A tyrosine stands out on a strand of this target, with aspartates spaced along the chain on either side. The target is an FBD domain-containing protein from Brassicaceae, possibly just one domain of it, and the binder is a 64-residue minibinder. All structures and binding effects described here are predicted by computation, not measured.

Target sequence: MSCLDDAYIDFDSRPDDKFLATLSSLSSLALYLKDEMVVGCSTIKFSRLMECIIYPEESDWIEPTLLLLGNSPKLKSLTIDYDCTPEPEDLPLSWNPPSSVPGCLSSELELFVWKFYGGREEEEQFLKYILANAKCLKTAVISLMRTTPDLEMMMEALKDIPRVSTESKLMFET

Starting binder: GRRRIVLVPLRNRKPEPAHAIDGESDAEIVAALEAALADSDRFSEPMRDFLEKLLEKYRRRAAQ

The two are predicted to dock like this:
Amino acid sequence: MSCLDDAYIDFDSRPDDKFLATLSSLSSLALYLKDEMVVGCSTIKFSRLMECIIYPEESDWIEPTLLLLGNSPKLKSLTIDYDCTPEPEDLPLSWNPPSSVPGCLSSELELFVWKFYGGREEEEQFLKYILANAKCLKTAVISLMRTTPDLEMMMEALKDIPRVSTESKLMFET
Amino acid sequence: GRRRIVLVPLRNRKPEPAHAIDGESDAEIVAALEAALADSDRFSEPMRDFLEKLLEKYRRRAAQ
Repeated sequence: MSCLDDAYIDFDSRPDDKFLATLSSLSSLALYLKDEMVVGCSTIKFSRLMECIIYPEESDWIEPTLLLLGNSPKLKSLTIDYDCTPEPEDLPLSWNPPSSVPGCLSSELELFVWKFYGGREEEEQFLKYILANAKCLKTAVISLMRTTPDLEMMMEALKDIPRVSTESKLMFET
Repeated sequence: GRRRIVLVPLRNRKPEPAHAIDGESDAEIVAALEAALADSDRFSEPMRDFLEKLLEKYRRRAAQ
């Protein structure tokens, strides 16, 4: 039986349990995060997942992403990508810190990318959490929404966020 | 076991069957990804970007 190694997923409806079970073997996942997928993803142990791209869509993506991190012990790369998100400033976000730090932050995560970071309070809290706990981080790459007022002030504020991985590089893309 | 890449249909068009790219080696996956990208008009920009990232990954693995 062949193993599923890589998936790009943009379902309009919840996939059946047989398909969901195949996702546990993935090494790479690109996922449009929707209400239909939130329930399914929370039940999967991503034992081999090393690279994950989250495309937030019409739902709060922060809590599902934290659950995915807790289920992805080998994760080396996480990307949050707003490029395809309609009106990302209008997403319903909440910040509820996890009861325990996901293990991949302590021992595995090396690359964190946020495309079109908006700077909302919940976004900043999530970013601070990642940077405070990602002990193996080598690189964080942040690009800002084109509508960001005072880009230089935002970049300076981001540079001041403490990183537990003190030799990591913080890079900005425009 | 074969290595599989699953591509799921674009939301903004009529649903299409899932696409699979198969290969038994990193080099076979590279060839299949190159073939898929040669006809890339059928893919959205985010899906093309994902396929290009996978192509780089498998090229590095095949070179090891």

At the start, the binder's first strand pairs with the target strand carrying Asp6 and Tyr8, and the binder's second helix lies against the neighbouring sheet. Each candidate is built from, and compared with, the best design so far, called the parent. Replacements are always in the binder.

Q: What does glutamate in place of Arg61, late in the second helix, do?

A: It is predicted to weaken binding greatly. Arg61 has no lasting contact with the target, and the candidate cannot be placed reliably, so contacts offer no explanation. Turning a positive charge negative may be unfavourable near an aspartate-rich site.

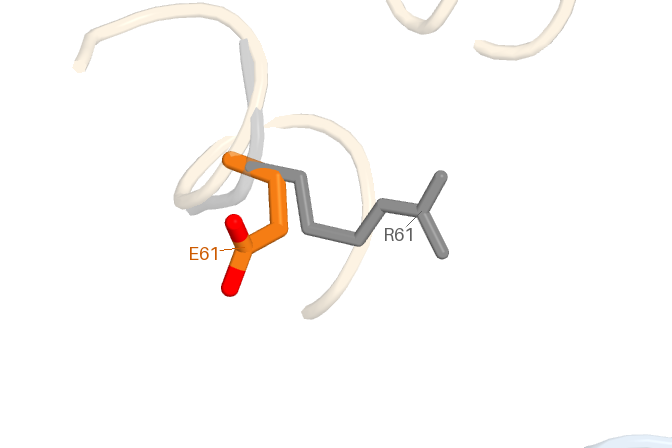
Glutamate in place of Arg61 is overlaid on the parent's pose with no target residue near enough to draw; close-ups show the old side chain gray, the new one orange and target residues blue. In every panel, a dashed line is a polar contact in that particular model; the text counts only contacts that most of the models share.

Q: How does arginine in place of Tyr58, on the same helix, fare?

A: Computed binding goes down. Tyr58 rests against the target's Asp6 and hydrogen-bonds to it. Arginine could in principle pair with that acid, but the model finds no dependable arrangement, suggesting that opposite charge cannot substitute for the tyrosine's fit.

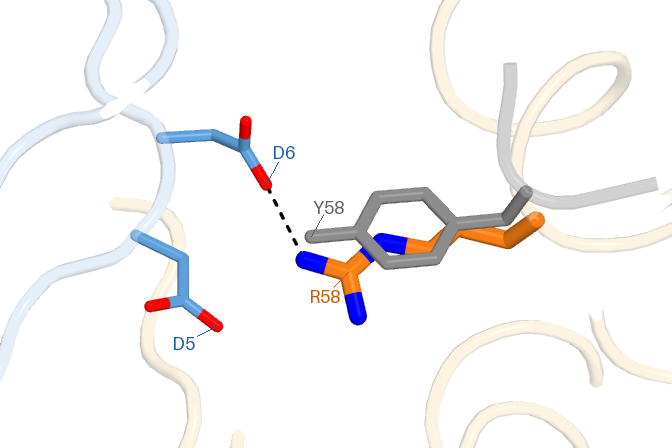
Arginine in place of Tyr58, with the target's Asp5 and Asp6.

Q: What about lysine in place of Pro46, early in the second helix?

A: This is predicted to improve binding, and the candidate becomes the parent. Proline touches the target's Tyr8, Tyr55 and Cys84. Lysine keeps those contacts and adds salt bridges to the target's Asp81 and Asp83. Reaching that acidic patch probably outweighs coming close to the target's positively charged Lys115.

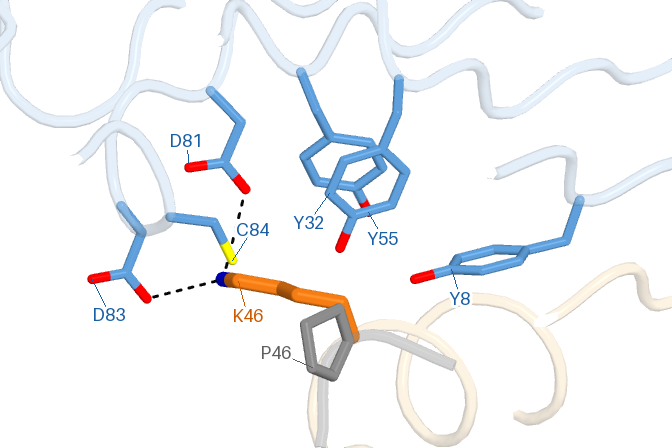
Lysine in place of Pro46, with target residues including Tyr8, Tyr55, Asp81 and Asp83.

Q: What follows from leucine in place of Phe50, one helical turn along?

A: Computed binding falls sharply. Phe50 lies across the target's Ala7, Tyr8, Ser28 and Ala30, where small side chains leave room for a broad ring. Leucine is also hydrophobic but probably fills that space poorly, and the candidate's position on the target becomes uncertain.

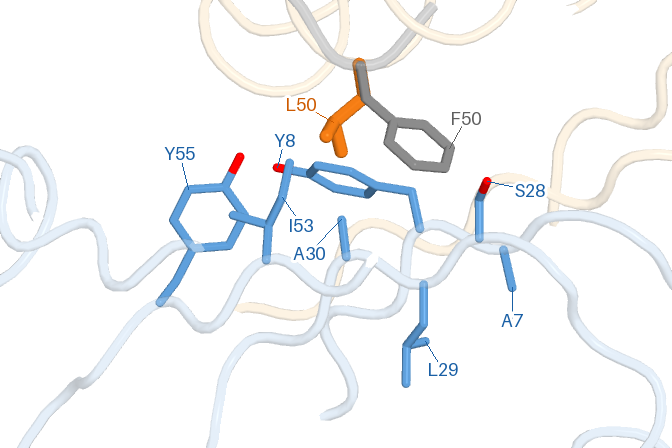
Leucine in place of Phe50, overlaid on the parent's pose, with target residues including Ala7, Tyr8, Ser28 and Ala30.

Q: What is the effect of tyrosine in place of Arg2, near the binder's N-terminus?

A: Predicted binding is essentially unchanged, so the parent stays. Arginine only grazes the target's Cys3, while tyrosine leans on the target's Ser2. Both chains end here, and contacts between such tips probably count for little.

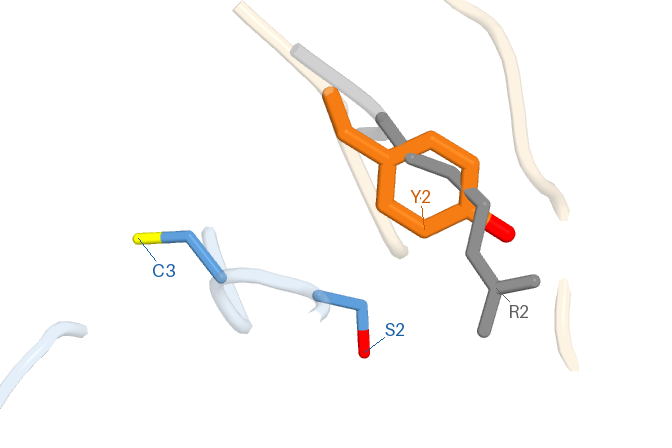
Tyrosine in place of Arg2, with the target's Ser2 and Cys3.

Q: What comes of threonine in place of Ser25, in a loop, together with arginine in place of Lys53, in the second helix?

A: The pair is predicted to strengthen binding, and both are carried forward. Position 25 makes no persistent target contact with either side chain. Lys53 only brushes the target's Glu51 and Ile53, whereas arginine settles against that isoleucine, although the binder's Lys46 loses touch with the target's Cys84. Closer packing may help, but neither replacement is tested alone, so neither can take the credit.

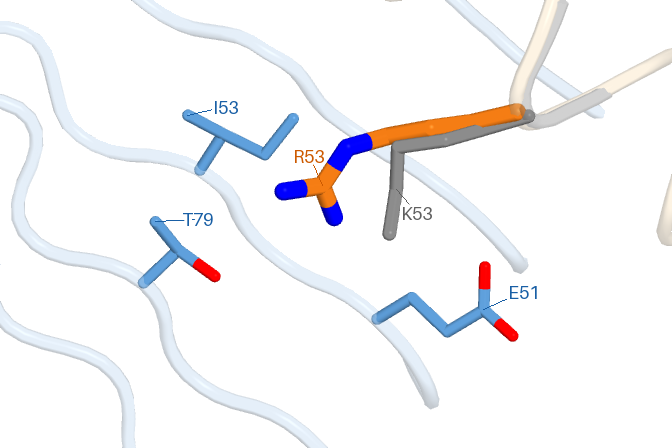
Arginine in place of Lys53, with the target's Glu51, Ile53 and Thr79.

Q: How does the first strand respond to tyrosine in place of Val8?

A: Computed binding goes up, making this the new parent. The backbone hydrogen bonds to the target's Tyr8 and Asp10 persist. Valine's side chain reaches the target's Phe11, while the larger ring also meets Ile9 and Phe19, and covering this hydrophobic patch plausibly explains the gain. Elsewhere, the binder's Lys46 regains the target's Cys84 and its Arg4 gains a hydrogen bond to the target's Asp5, while its Arg2 and Arg3 lose contacts.

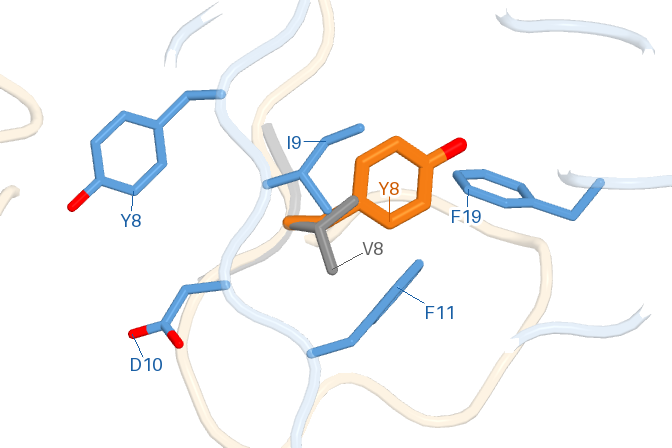
Tyrosine in place of Val8, with target residues including Ile9, Phe11 and Phe19.

Q: What happens with leucine in place of the binder's Tyr8 and tyrosine in place of Leu54, in the second helix?

A: Together they are predicted to impair binding severely. In the parent, Tyr8 covers the target's hydrophobic patch and Leu54 sits against the target's Asp6. The candidate yields no trustworthy complex. Lost coverage at position 8 or crowding at 54 could be responsible, and this candidate cannot separate them.

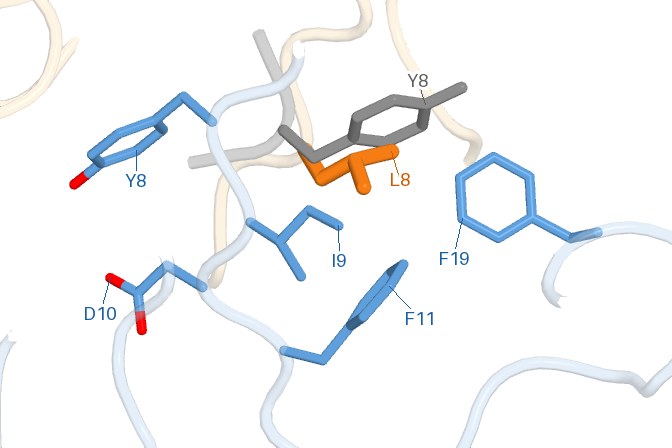
Leucine in place of the binder's Tyr8, with target residues including Ile9, Phe11 and Phe19.

Q: How does methionine in place of Tyr58 turn out?

A: Computed binding drops steeply, and the model cannot settle where the binder sits. Methionine has neither a ring nor a hydroxyl, so it cannot reproduce the tyrosine's hydrogen bond to the target's Asp6. As with arginine, a long, flexible side chain seems a poor substitute.

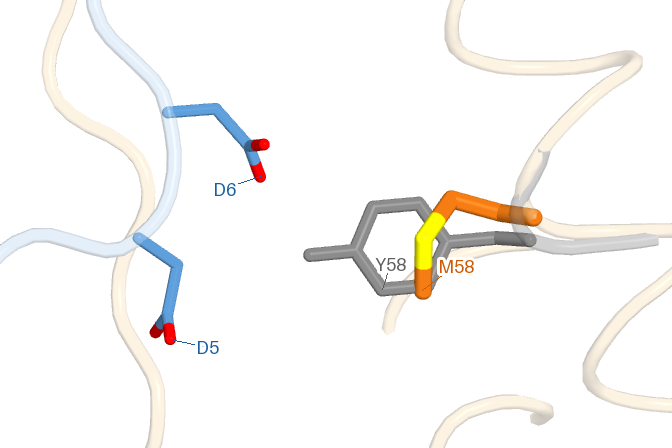
Methionine in place of Tyr58, overlaid on the parent's pose, with the target's Asp5 and Asp6.

Q: What does histidine in place of Val6, in the first strand, bring?

A: Computed binding holds about level, and the parent is kept. Histidine preserves the backbone hydrogen bonds to the target's Asp6 and Tyr8 and still touches its Leu4, though no longer Ala7. Contacts also shift in the binder's following loop. The backbone pairing may matter more here than the side chain.

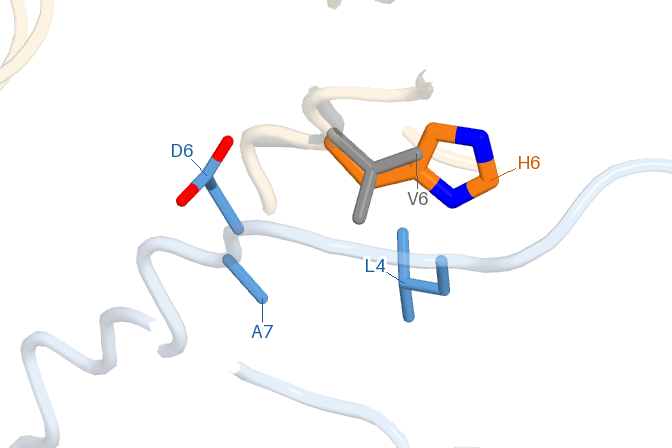
Histidine in place of Val6, with the target's Leu4, Asp6 and Ala7.

Q: And isoleucine in place of Asn12, in the loop after that strand?

A: It is predicted to weaken binding. Asparagine has no regular target contact, and isoleucine merely skims the target's Asp10 and Phe11. The binder's Arg11 gains a backbone hydrogen bond to that aspartate, while its Leu10 stops resting on it. These shifts do not clearly explain the loss; a branched hydrophobic residue may suit the loop less well.

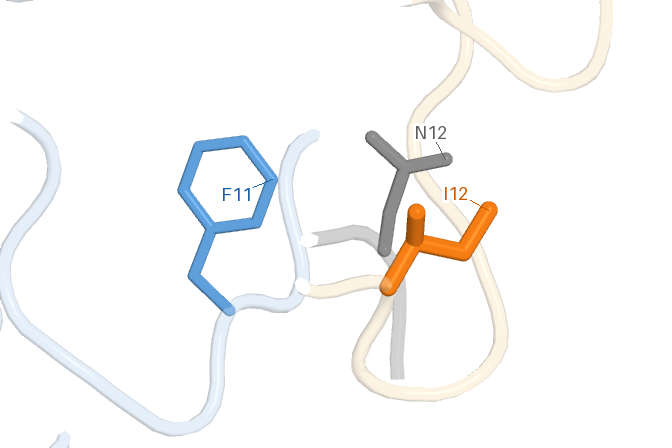
Isoleucine in place of Asn12, with the target's Phe11.

Q: What does tyrosine in place of Leu54 do by itself?

A: Computed binding goes down by a wide margin, with no reliable placement of the binder. Leucine fits against the target's Asp6, and a bulkier ring probably crowds that spot. This replacement alone could account for the earlier paired result, leaving the effect of leucine at position 8 unknown.

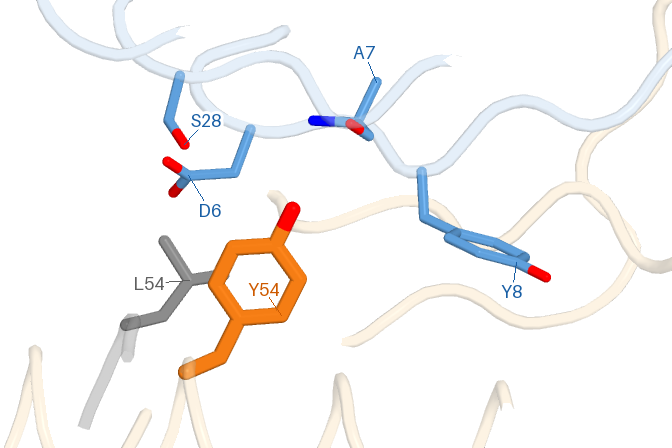
Tyrosine in place of Leu54, with the target's Asp6, Ala7, Tyr8 and Ser28.

Q: What is the result of lysine in place of Leu10, just past the first strand?

A: Lysine is predicted to improve binding and is carried forward. Leucine touches the target's Asp10 and Asp12 and makes a backbone hydrogen bond to Asp10. Lysine retains only the packing against Asp10 and approaches the target's like-charged Lys34, so the contacts do not explain the gain. Positive charge may suit the acidic surroundings, though no salt bridge appears.

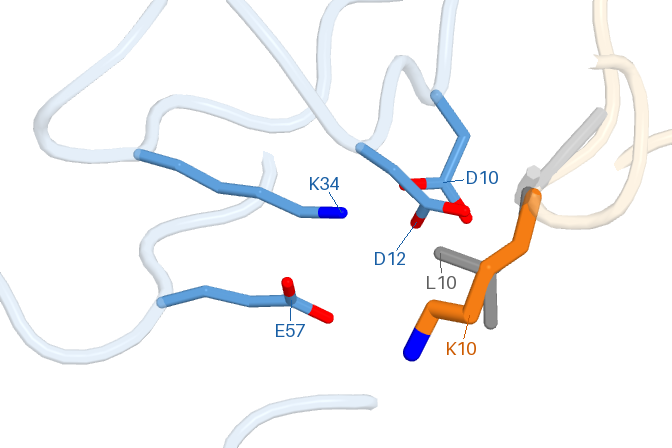
Lysine in place of Leu10, with the target's Asp10, Asp12, Lys34 and Glu57.

Q: How does threonine in place of Ile5, in the first strand, compare?

A: It is predicted to impair binding heavily, and the modelled placement is doubtful. Ile5 lies against the target's Asp6. Threonine keeps the branched shape that favours strands but is smaller and polar, so hydrophobic bulk may matter here.

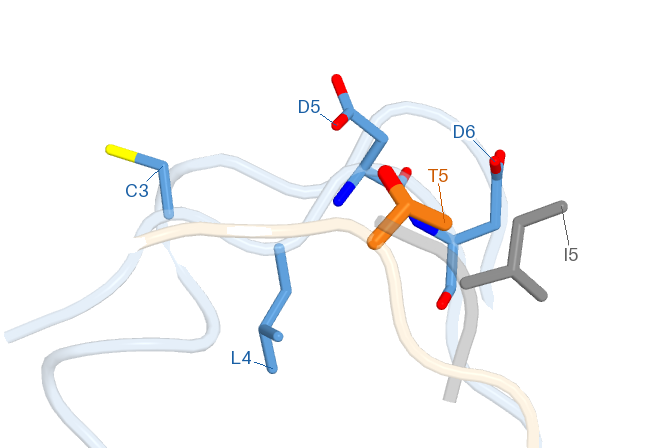
Threonine in place of Ile5, overlaid on the parent's pose, with the target's Cys3, Leu4, Asp5 and Asp6.

Q: What about glutamine in place of Arg3 along with valine in place of Ile5, both in that strand?

A: Computed binding falls a long way, yet the contacts hardly change. Glutamine, like arginine, grazes the target's Asp5, and valine still meets the target's Asp6. The lost charge or the shorter side chain could be at fault, and their effects cannot be separated.

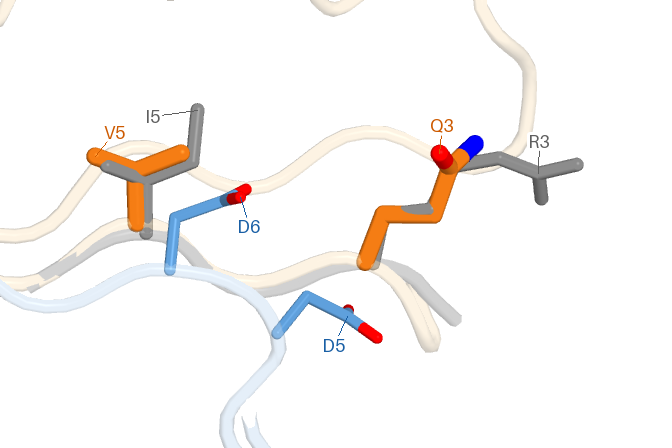
Valine in place of Ile5 and glutamine in place of Arg3, with the target's Asp5 and Asp6.

Q: What changes with lysine in place of Arg3?

A: Predicted binding stays about the same, and the parent remains. Lysine sits more closely against the target's Asp5 and preserves the positive charge. Either basic residue seems acceptable, which leaves open whether the charge is needed.

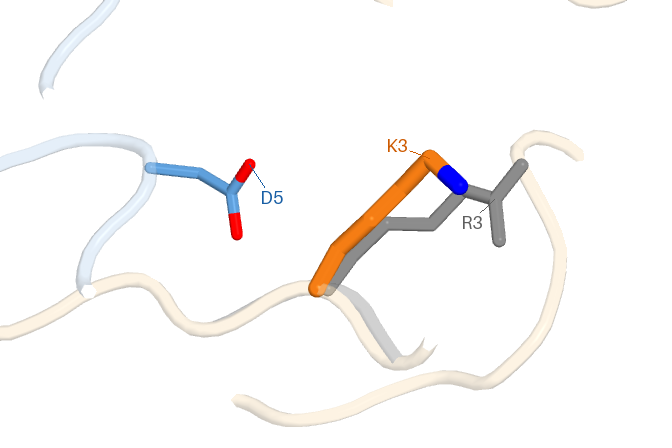
Lysine in place of Arg3, with the target's Asp5.

Q: Where does phenylalanine in place of Leu7, also in the first strand, lead?

A: Computed binding shows no real change, so it is not adopted. Both side chains rest on the target's Tyr8. The binder's Arg3 and Phe50 pick up contacts with the target's Asp5 and Leu29, respectively, to no evident benefit. Leucine apparently provides enough hydrophobic surface already.

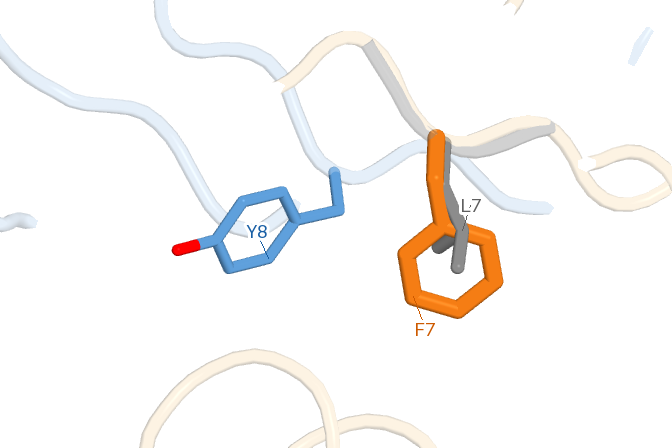
Phenylalanine in place of Leu7, with the target's Tyr8.

Q: What does aspartate in place of Tyr58 do?

A: It is predicted to weaken binding. Position 58 loses its hold on the target's Asp6, which a second acid would tend to repel. The binder's Lys57 also gives up the target's Asp6 and Ser27, pairing with Glu51 instead, while the binder's Arg3 forms a salt bridge to Asp6. Taken with arginine and methionine, this suggests a specific need for tyrosine's ring and hydroxyl.

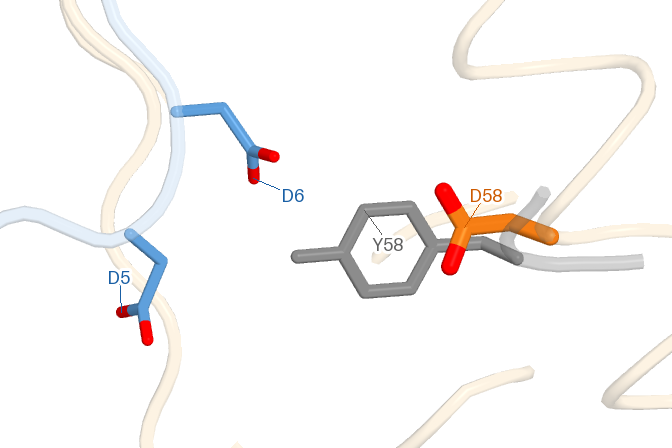
Aspartate in place of Tyr58, with the target's Asp5 and Asp6.

Q: How does methionine in place of Ile5 fare?

A: Computed binding declines sharply. Methionine still touches the target's Asp6, but the binder's Arg4 trades a hydrogen bond to the target's Asp5 for one to Cys3, and the binder's Val6 loses the target's Ala7. Since every variant here fares poorly, isoleucine's combination of size, branching and hydrophobicity may be what seats the strand.

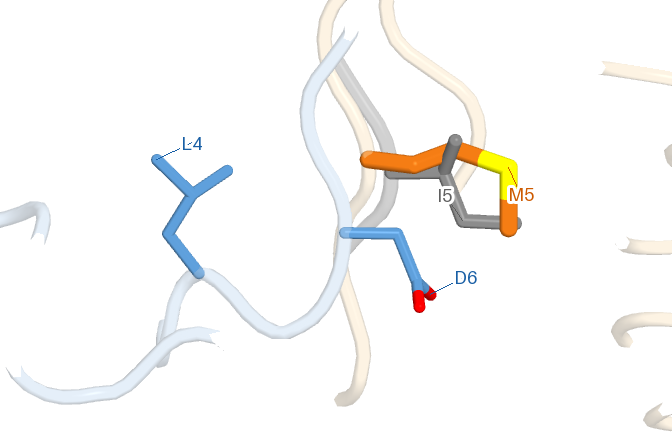
Methionine in place of Ile5, with the target's Leu4 and Asp6.

The best design overall carries tyrosine in place of Val8, lysine in place of Leu10, threonine in place of Ser25, lysine in place of Pro46 and arginine in place of Lys53. It is predicted to bind far better than the start, with a confidently modelled interface.

Final binder: GRRRIVLYPKRNRKPEPAHAIDGETDAEIVAALEAALADSDRFSEKMRDFLERLLEKYRRRAAQ

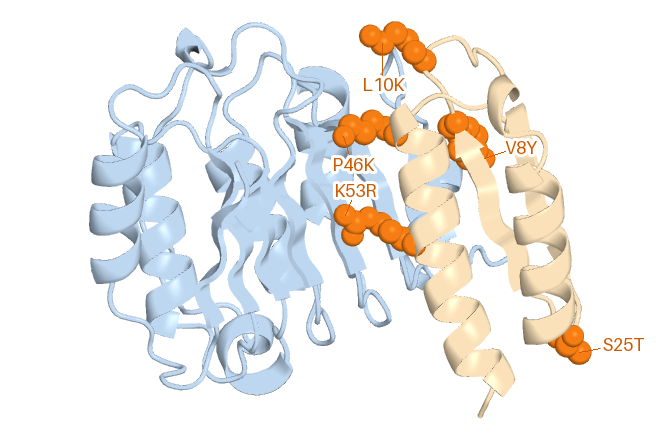
The whole final complex, with the target pale blue, the binder pale orange and side chains that differ from the start as orange spheres.

For this target, the predictions favor a binder strand that pairs backbone to backbone with the target's Asp5 through Asp10, carrying isoleucine at position 5 and a large aromatic at 8 to cover the target's Ile9, Phe11 and Phe19. Lysine is preferred to leucine at binder position 10. On the helix, they favor lysine at 46 for the target's Asp81 and Asp83, phenylalanine at 50 over the target's Ala7 and Ala30, and Leu54, Lys57 and Tyr58 gathered around the target's Asp6. Binder Thr25 and Arg53 are supported only as a pair, while positions 2, 3, 6 and 7 allow some variation.

The predictions argue against shrinking the binder's Phe50, enlarging Leu54, replacing Ile5 or Tyr58, putting isoleucine at 12 or making position 61 acidic.